User: The target is the flagellar assembly factor FliW from Spirochaetales: MDSEVNTNEILSDGNKSVLHFPRGLYGFENHTDFILSESEYKPFMWLQSASEKSLSFLTVDPFLFFPDYELDVDDESIKDIGVKDASDVLVISIVTLSSKDNYTHITANLQGPLIINKNNKKGMQIVLPDPRWSTKHDLLQKNDSRSRTC

The starting minibinder is: MSREERIRRRFERRLRNFELEFKRQAEEQKEEVREEFGEEAAEIFEAFFEKLFEKYFLKLASEYLAFLKPRKVRFERGGGGRLRIFGEAYRNR

Structure prediction before any mutation:
């Protein structure tokens, strides 16, 4: 069964969505409840800890920027969030601003995406073993210097 | 060069010019604050300017990102109990 999925389905009309991450996020395992909301910087969204307002992450739909991006995930790895059908799944990536060579870059963590079950609002962060995906993929450069230099 | 690549390069240049000028002004003003009000005031000023830079940088970047075409995302169950999630263009190759 094929389905179209994007983050707008979970945020309908700019509203918030409360998400539960049973294992938290890497480095923030004690934060399990987050609020996903629109940001003023489309297409970005905010993922904010429900218990610590100073802890927030900028996020994005990685398929919008990286058409070759793919996740190959073991069903056992994501069973804790109750995925029963591929159409239940929503993917977002954490975005950071980072400096390189005296310039600021907007990068997405493609190695550690967040996978969310749209039906029960549970999510988890996974680590992809595919070496094509790194933690700092530049959103603005059309460059394949990482995995296709033959 | 495609129209999309020309637009991308123009926005990339615009972002780099903004960053260079913003940071030059911020450093100059930070030094003026340090001289008049001391190091602690200069650090507070720097933190304010860093947040302001991030805000405007993201705003400019988002203007470019509005030119990106939407893509369909497909979900398939793979062999051996695996779930695959990928983009439509990848599927059509």
């Amino acid at each position: 069964m094929d389905s179209e999925v994007n983050t707008n389905e979970i945020l309908s009309d700019g509203n918030k969505s409360v998400l539960h991450f049973p294992r938290g996020l890497y480095g923030f395992e004690n934060h399990t409840d987050f609020i996903l909301s629109e940001s003023e910087y489309k297409p970005f969204m905010w993922l904010q800890s429900a218990s610590e307002k100073s802890l927030s992450f900028l996020t994005v739909d990685p398929f919008l920027f990286f058409p070759d991006y793919e996740l190959d995930v073991d069903d056992e790895s994501i069973k804790d969030i109750g995925v029963k059908d591929a159409s239940d799944v929503l993917v977002i990536s954490i975005v950071t601003l980072s400096s390189k060579d005296n310039y600021t870059h907007i990068t997405a963590n493609l190695q550690g995406p967040l996978i969310i079950n749209k039906n029960n609002k549970k999510g988890m962060q996974i680590v992809l073993p595919d070496p094509r995906w790194s933690t700092k993929h530049d959103l603005l450069q059309k460059n394949d210097s990482r995995s296709r230099t033959c | 060069m495609s129209r999309e690549e020309r637009i991308r390069r123009r926005f990339e240049r615009r972002l780099r010019n903004f960053e260079l000028e913003f940071k030059r002004q911020a450093e100059e003003q930070k030094e003026e604050v340090r001289e008049e009000f001391g190091e602690e005031a200069a650090e507070i000023f720097e933190a304010f300017f860093e947040k302001l830079f991030e805000k405007y940088f993201l705003k400019l970047a988002s203007e470019y990102l509005a030119f990106l075409k939407p893509r369909k995302v497909r979900f398939e169950r793979g062999g051996g109990g695996r779930l695959r999630i990928f983009g439509e263009a990848y599927r059509n190759r």

How does it sit?

Expert: Its helices lie against FliW's Tyr41, Phe44 and Thr104, while its second strand pairs with FliW's backbone at Leu71 and Val73. All structures and outcomes here are computed, not measured, and real binding may differ.

User: The binder's helical Glu19 touches FliW's Tyr103 and hydrogen-bonds to Thr104; binder Glu76 has no steady contact. Gain, loss or no change from E19H/E76D?

Expert: A predicted loss, so the start remains the current lead. This design cannot be placed reliably, leaving lost Thr104 bonds as only a possible explanation.

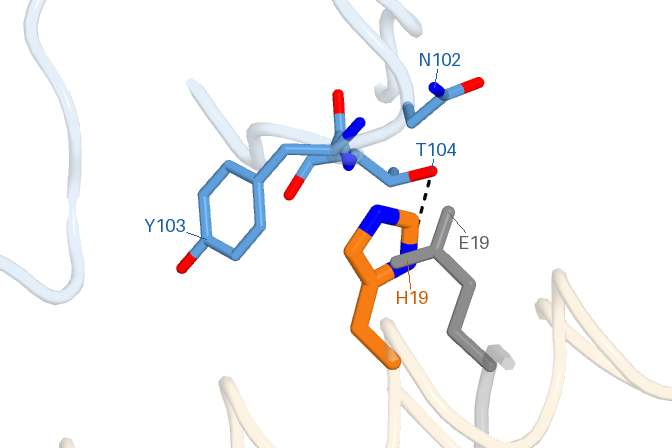
E19H near FliW's Tyr103 and Thr104, with the old side chain gray, the new orange and target residues blue. In every panel, a dashed line is a polar contact in that particular model; the discussion ignores those that don't recur across predictions.

User: Binder Phe57 touches FliW's Leu97, Thr104 and Ile106, and binder Leu83 pairs with FliW's Val73. Does F57Y/L83V make a better or worse binder?

Expert: A better one, as modelled, and it becomes the current lead. The tyrosine adds a hydrogen bond to FliW's Thr104 backbone; the strand-friendly valine keeps the pairing and meets FliW's Asp75 and Ile78. Either could help.

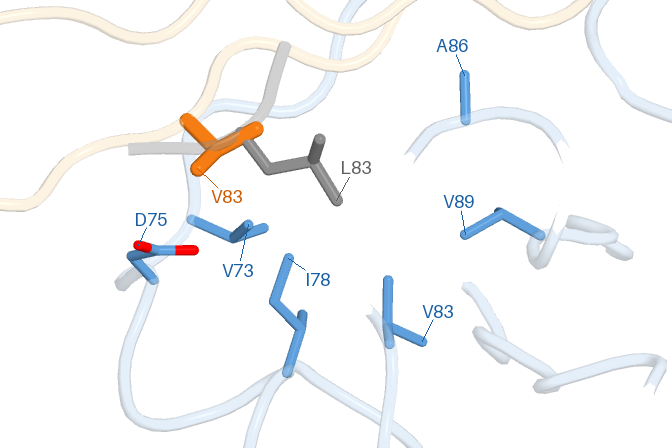
L83V beside FliW's Val73, Asp75 and Ile78.

User: On the binder's helices, Arg16 touches FliW's Tyr103, and Ser62 its Tyr41. Is R16E/S62A stronger or weaker than the current lead?

Expert: Predicted stronger, and both mutations are kept. The glutamate makes no steady contact, while the alanine touches FliW's Tyr41 and Phe44, rings that may prefer a small nonpolar neighbor.

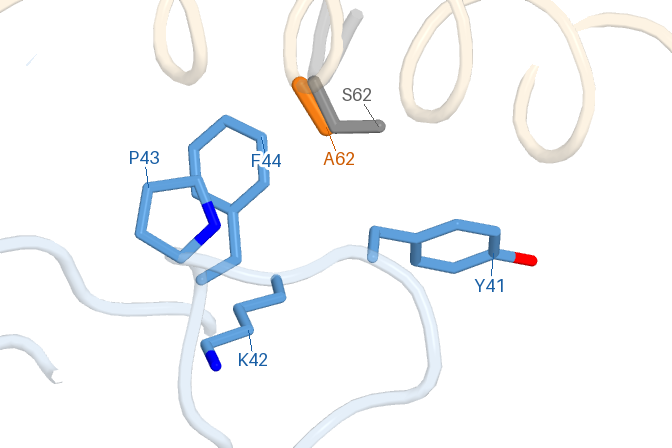
S62A beside FliW's Tyr41 and Phe44.

User: A62Q/R84W replaces that alanine and a strand arginine salt-bridged to FliW's Glu70. Does binding improve?

Expert: No, predicted binding falls. The glutamine shifts to FliW's Lys42, the tryptophan hydrogen-bonds to Glu70 without pairing charges, and binder Tyr57 loses its hydrogen bond. Extra bulk may displace the helix.

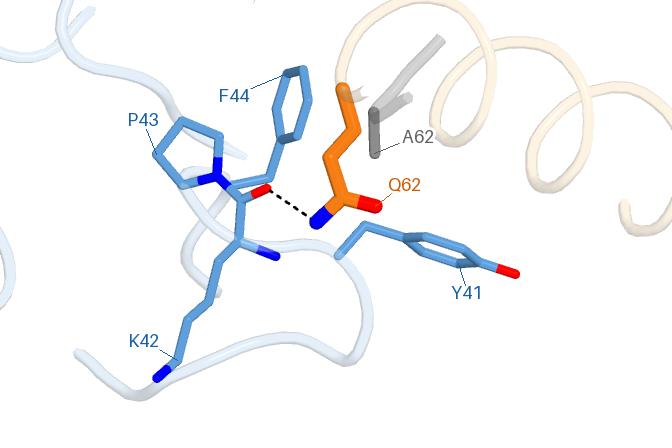
A62Q near FliW's Tyr41, Lys42 and Phe44.

User: Binder Glu54 touches FliW's Leu97; binder Arg82, on the second strand, salt-bridges FliW's Asp72 and bonds to its backbone. In which direction does E54V/R82E push binding?

Expert: Sharply downward, by prediction. The valine keeps the Leu97 contact, but the new glutamate hardly reaches FliW, whose acidic strand probably repels it.

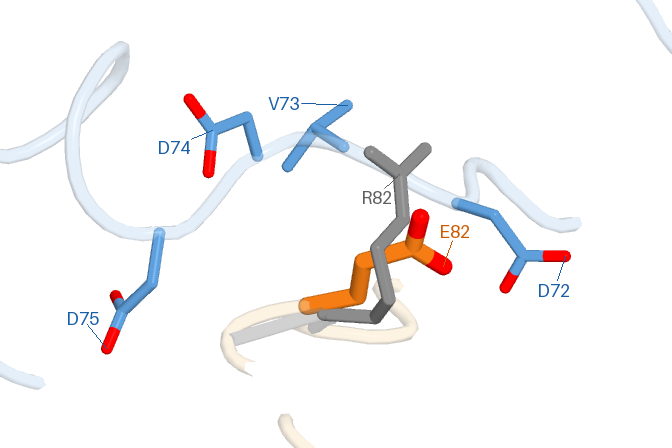
R82E opposite FliW's Asp72, Asp74 and Asp75.

User: E4A/Y64H/L68K/V83F changes a glutamate without steady contacts, a tyrosine against FliW's Leu140, a loop leucine against its Leu64 and Phe65, and the strand-pairing valine. Gain, loss or no change?

Expert: A large predicted loss. The histidine leaves Leu140 and the lysine leaves Leu64, although the phenylalanine keeps the pairing and adds FliW's Ala86. Poorer hydrophobic coverage may be responsible.

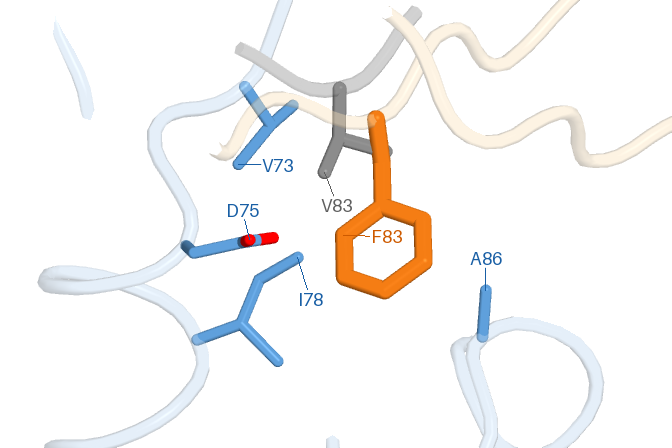
V83F near FliW's Ile78 and Ala86.

User: Binder Lys55 rests on FliW's Tyr41, and the binder's loop residue Arg71 on FliW's Phe63 and Pro67. Does K55Y/R71G make a better or worse binder?

Expert: A much worse one, as modelled. The tyrosine adds FliW's Glu40, but the glycine gives up both of the arginine's partners and may loosen the loop.

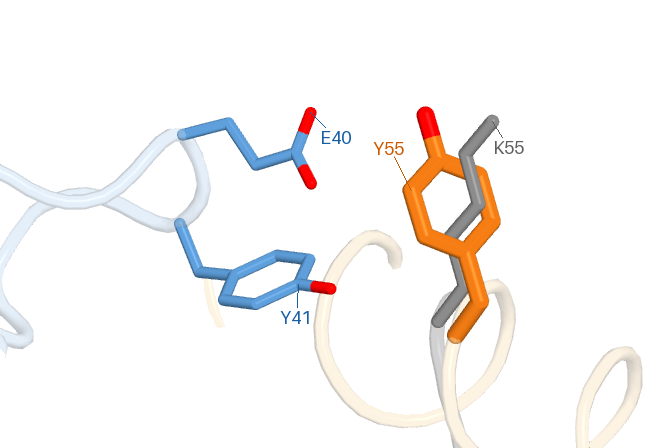
K55Y beside FliW's Glu40 and Tyr41.

User: The binder's helical Leu65 touches FliW's Pro43 and Phe44; binder Arg74 grazes FliW's Ala86. Is L65F/R74N stronger or weaker than the current lead?

Expert: Predicted weaker. The asparagine still grazes, and the phenylalanine adds FliW's Phe65, Leu139 and Leu140. However, binder Ala62 loses Phe44, suggesting that the larger ring disturbs nearby packing.

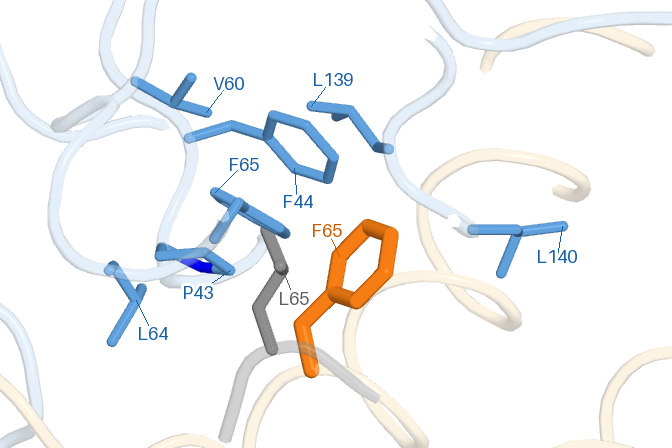
L65F among FliW's Phe44, Phe65, Leu139 and Leu140.

User: R82K/G87N replaces the arginine holding FliW's Asp72 and a strand glycine skimming its Pro67. Does binding improve?

Expert: No, predicted binding drops steeply. The asparagine bonds to Pro67's backbone, and the lysine bridges to FliW's Asp74 instead of Asp72. Charge alone may not replace arginine's branched hydrogen-bonding group.

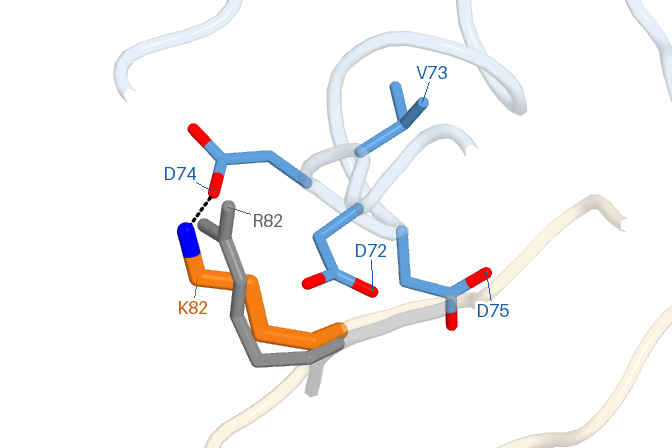
R82K near FliW's Asp72 and Asp74.

User: Binder Glu12 grazes FliW's Leu140, binder Glu19 and Phe53 meet FliW's Thr104, and binder Arg82 holds Asp72. Which way does E12V/E19L/F53N/R82H push binding?

Expert: Far downward, as computed. The valine touches Leu140 and the asparagine bonds to Thr104, but the leucine has no steady partner, and the histidine bonds to Asp72 without a salt bridge. The polar losses probably dominate.

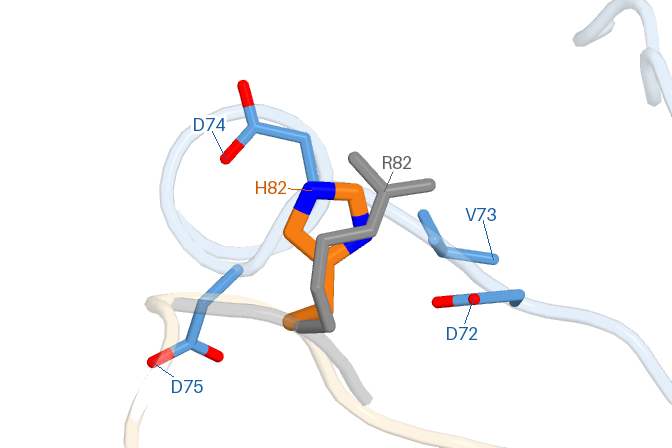
R82H beside FliW's Asp72, Val73 and Asp74.

User: Binder Ala61 touches FliW's Phe44 and Ile106, with binder Ala62 also on Phe44. Gain, loss or no change from A61I/A62G/R82K/G87N, which repeats the earlier strand mutations?

Expert: A large predicted loss. The isoleucine adds FliW's Phe65, the glycine leaves its Tyr41 and Phe44, and the lysine again abandons Asp72. The strand mutations already fare very poorly, so the helix mutations' effect is unclear.

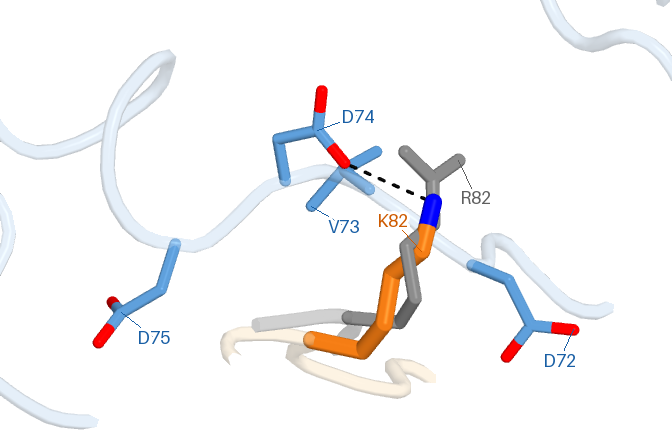
R82K alongside FliW's Asp72 through Asp75.

User: Binder Phe75, on the first strand, touches FliW's Ile78, Val83, Asp85, Ala86 and Val89. Binder Lys55 and Ala62 meet FliW's Tyr41, while binder Glu4 is free. Does E4Q/K55F/A62Y/F75M make a better or worse binder?

Expert: Much worse, by prediction. The methionine loses Ile78 and Val89; both new rings touch Tyr41, but the tyrosine misses FliW's Phe44. Poorer fit at either patch could explain it.

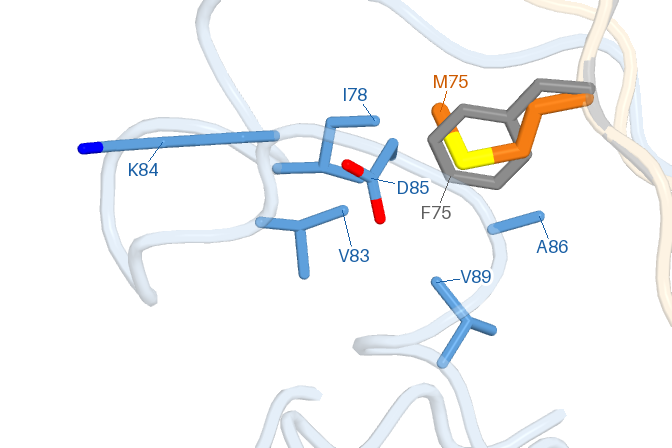
F75M near FliW's Ile78, Ala86 and Val89.

User: Binder Phe11 has no steady partner, and binder Ala61 sits on FliW's Phe44 and Ile106. Is F11L/A61P stronger or weaker than the current lead?

Expert: Predicted weaker. The leucine reaches FliW's Leu140, but binder positions 61, 62 and 65 all lose Phe44. Proline, lacking a backbone hydrogen-bond donor, probably distorts the helix.

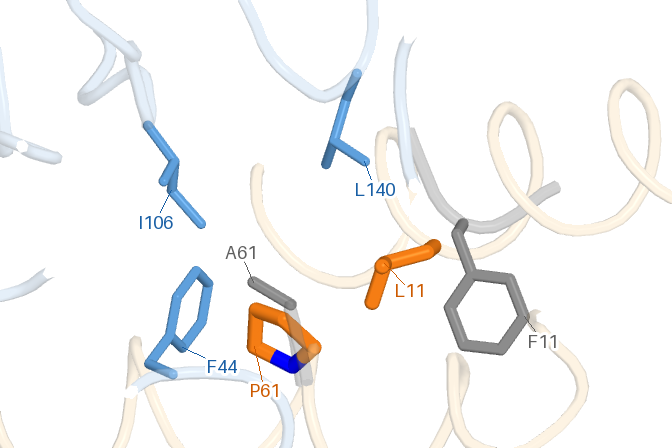
A61P and F11L with FliW's Phe44, Ile106 and Leu140.

User: E54L/F75L replaces the glutamate on FliW's Leu97 and the phenylalanine spanning its Ile78 and Val89. Does binding improve?

Expert: No, it is expected to weaken. Binder Leu54 keeps Leu97, but binder Leu75 misses Ile78, Val89 and FliW's Val83. Like methionine, leucine may cover this patch less well than a ring.

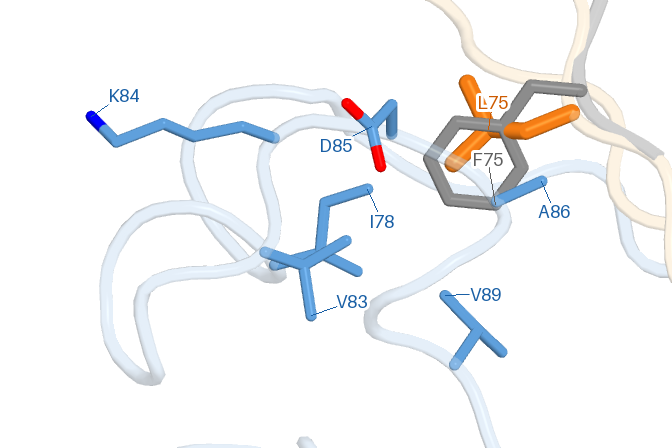
F75L near FliW's Ile78, Val83 and Val89.

User: On the binder's helices, Lys23 grazes FliW's Thr104, Lys59 touches its Tyr41, and Ala66 has no steady contact. Binder Arg84 salt-bridges FliW's Glu70. In which direction does K23R/K59Q/A66R/R84K push binding?

Expert: Upward, by prediction, making this the current lead. Binder Arg66 now touches FliW's Lys42 and hydrogen-bonds to its backbone, while the other three retain their contacts. The longer reach plausibly helps, though no design isolates it.

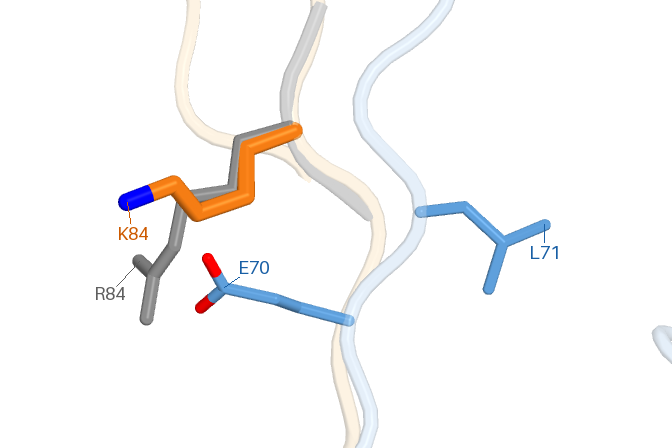
R84K beside FliW's Glu70 and Leu71.

User: Which design is best overall?

Expert: The one carrying F57Y/L83V, R16E/S62A and K23R/K59Q/A66R/R84K, predicted to bind far better than the start, with a confidently modelled interface: MSREERIRRRFERRLENFELEFRRQAEEQKEEVREEFGEEAAEIFEAFFEKLFEKYYLQLAAEYLRFLKPRKVRFERGGGGRVKIFGEAYRNR

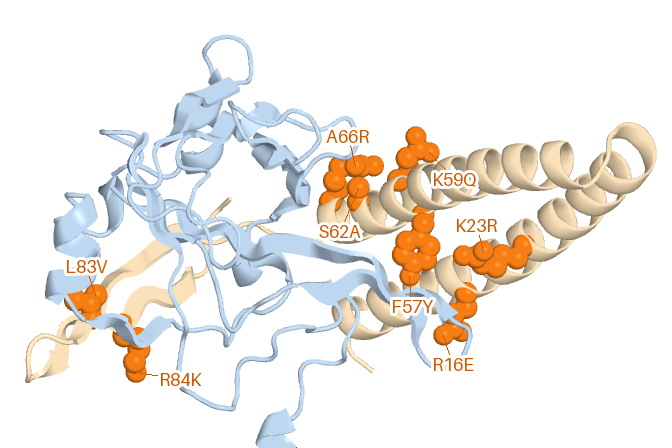
The final complex, with FliW pale blue, the binder pale orange and side chains changed from the start as orange spheres.

User: What does FliW want from a binder?

Expert: The mutations come in groups, so individual preferences are inferences. Along FliW's acidic strand, the predictions favor backbone pairing through binder Val83, arginine specifically at 82, and a positive charge at 84. Nearby, they favor binder Phe75 on the hydrophobic patch, with Leu68 and Arg71 in the loop.

On the binder's helices, they favor Glu19 and Tyr57 for hydrogen bonds to FliW's Thr104, alanines at 61 and 62 plus Leu65 against FliW's Phe44, and Arg66 reaching FliW's Lys42 backbone. They disfavor negative charge at binder position 82, proline at 61, bulky residues at 62, and trading the ring at 75 for leucine or methionine.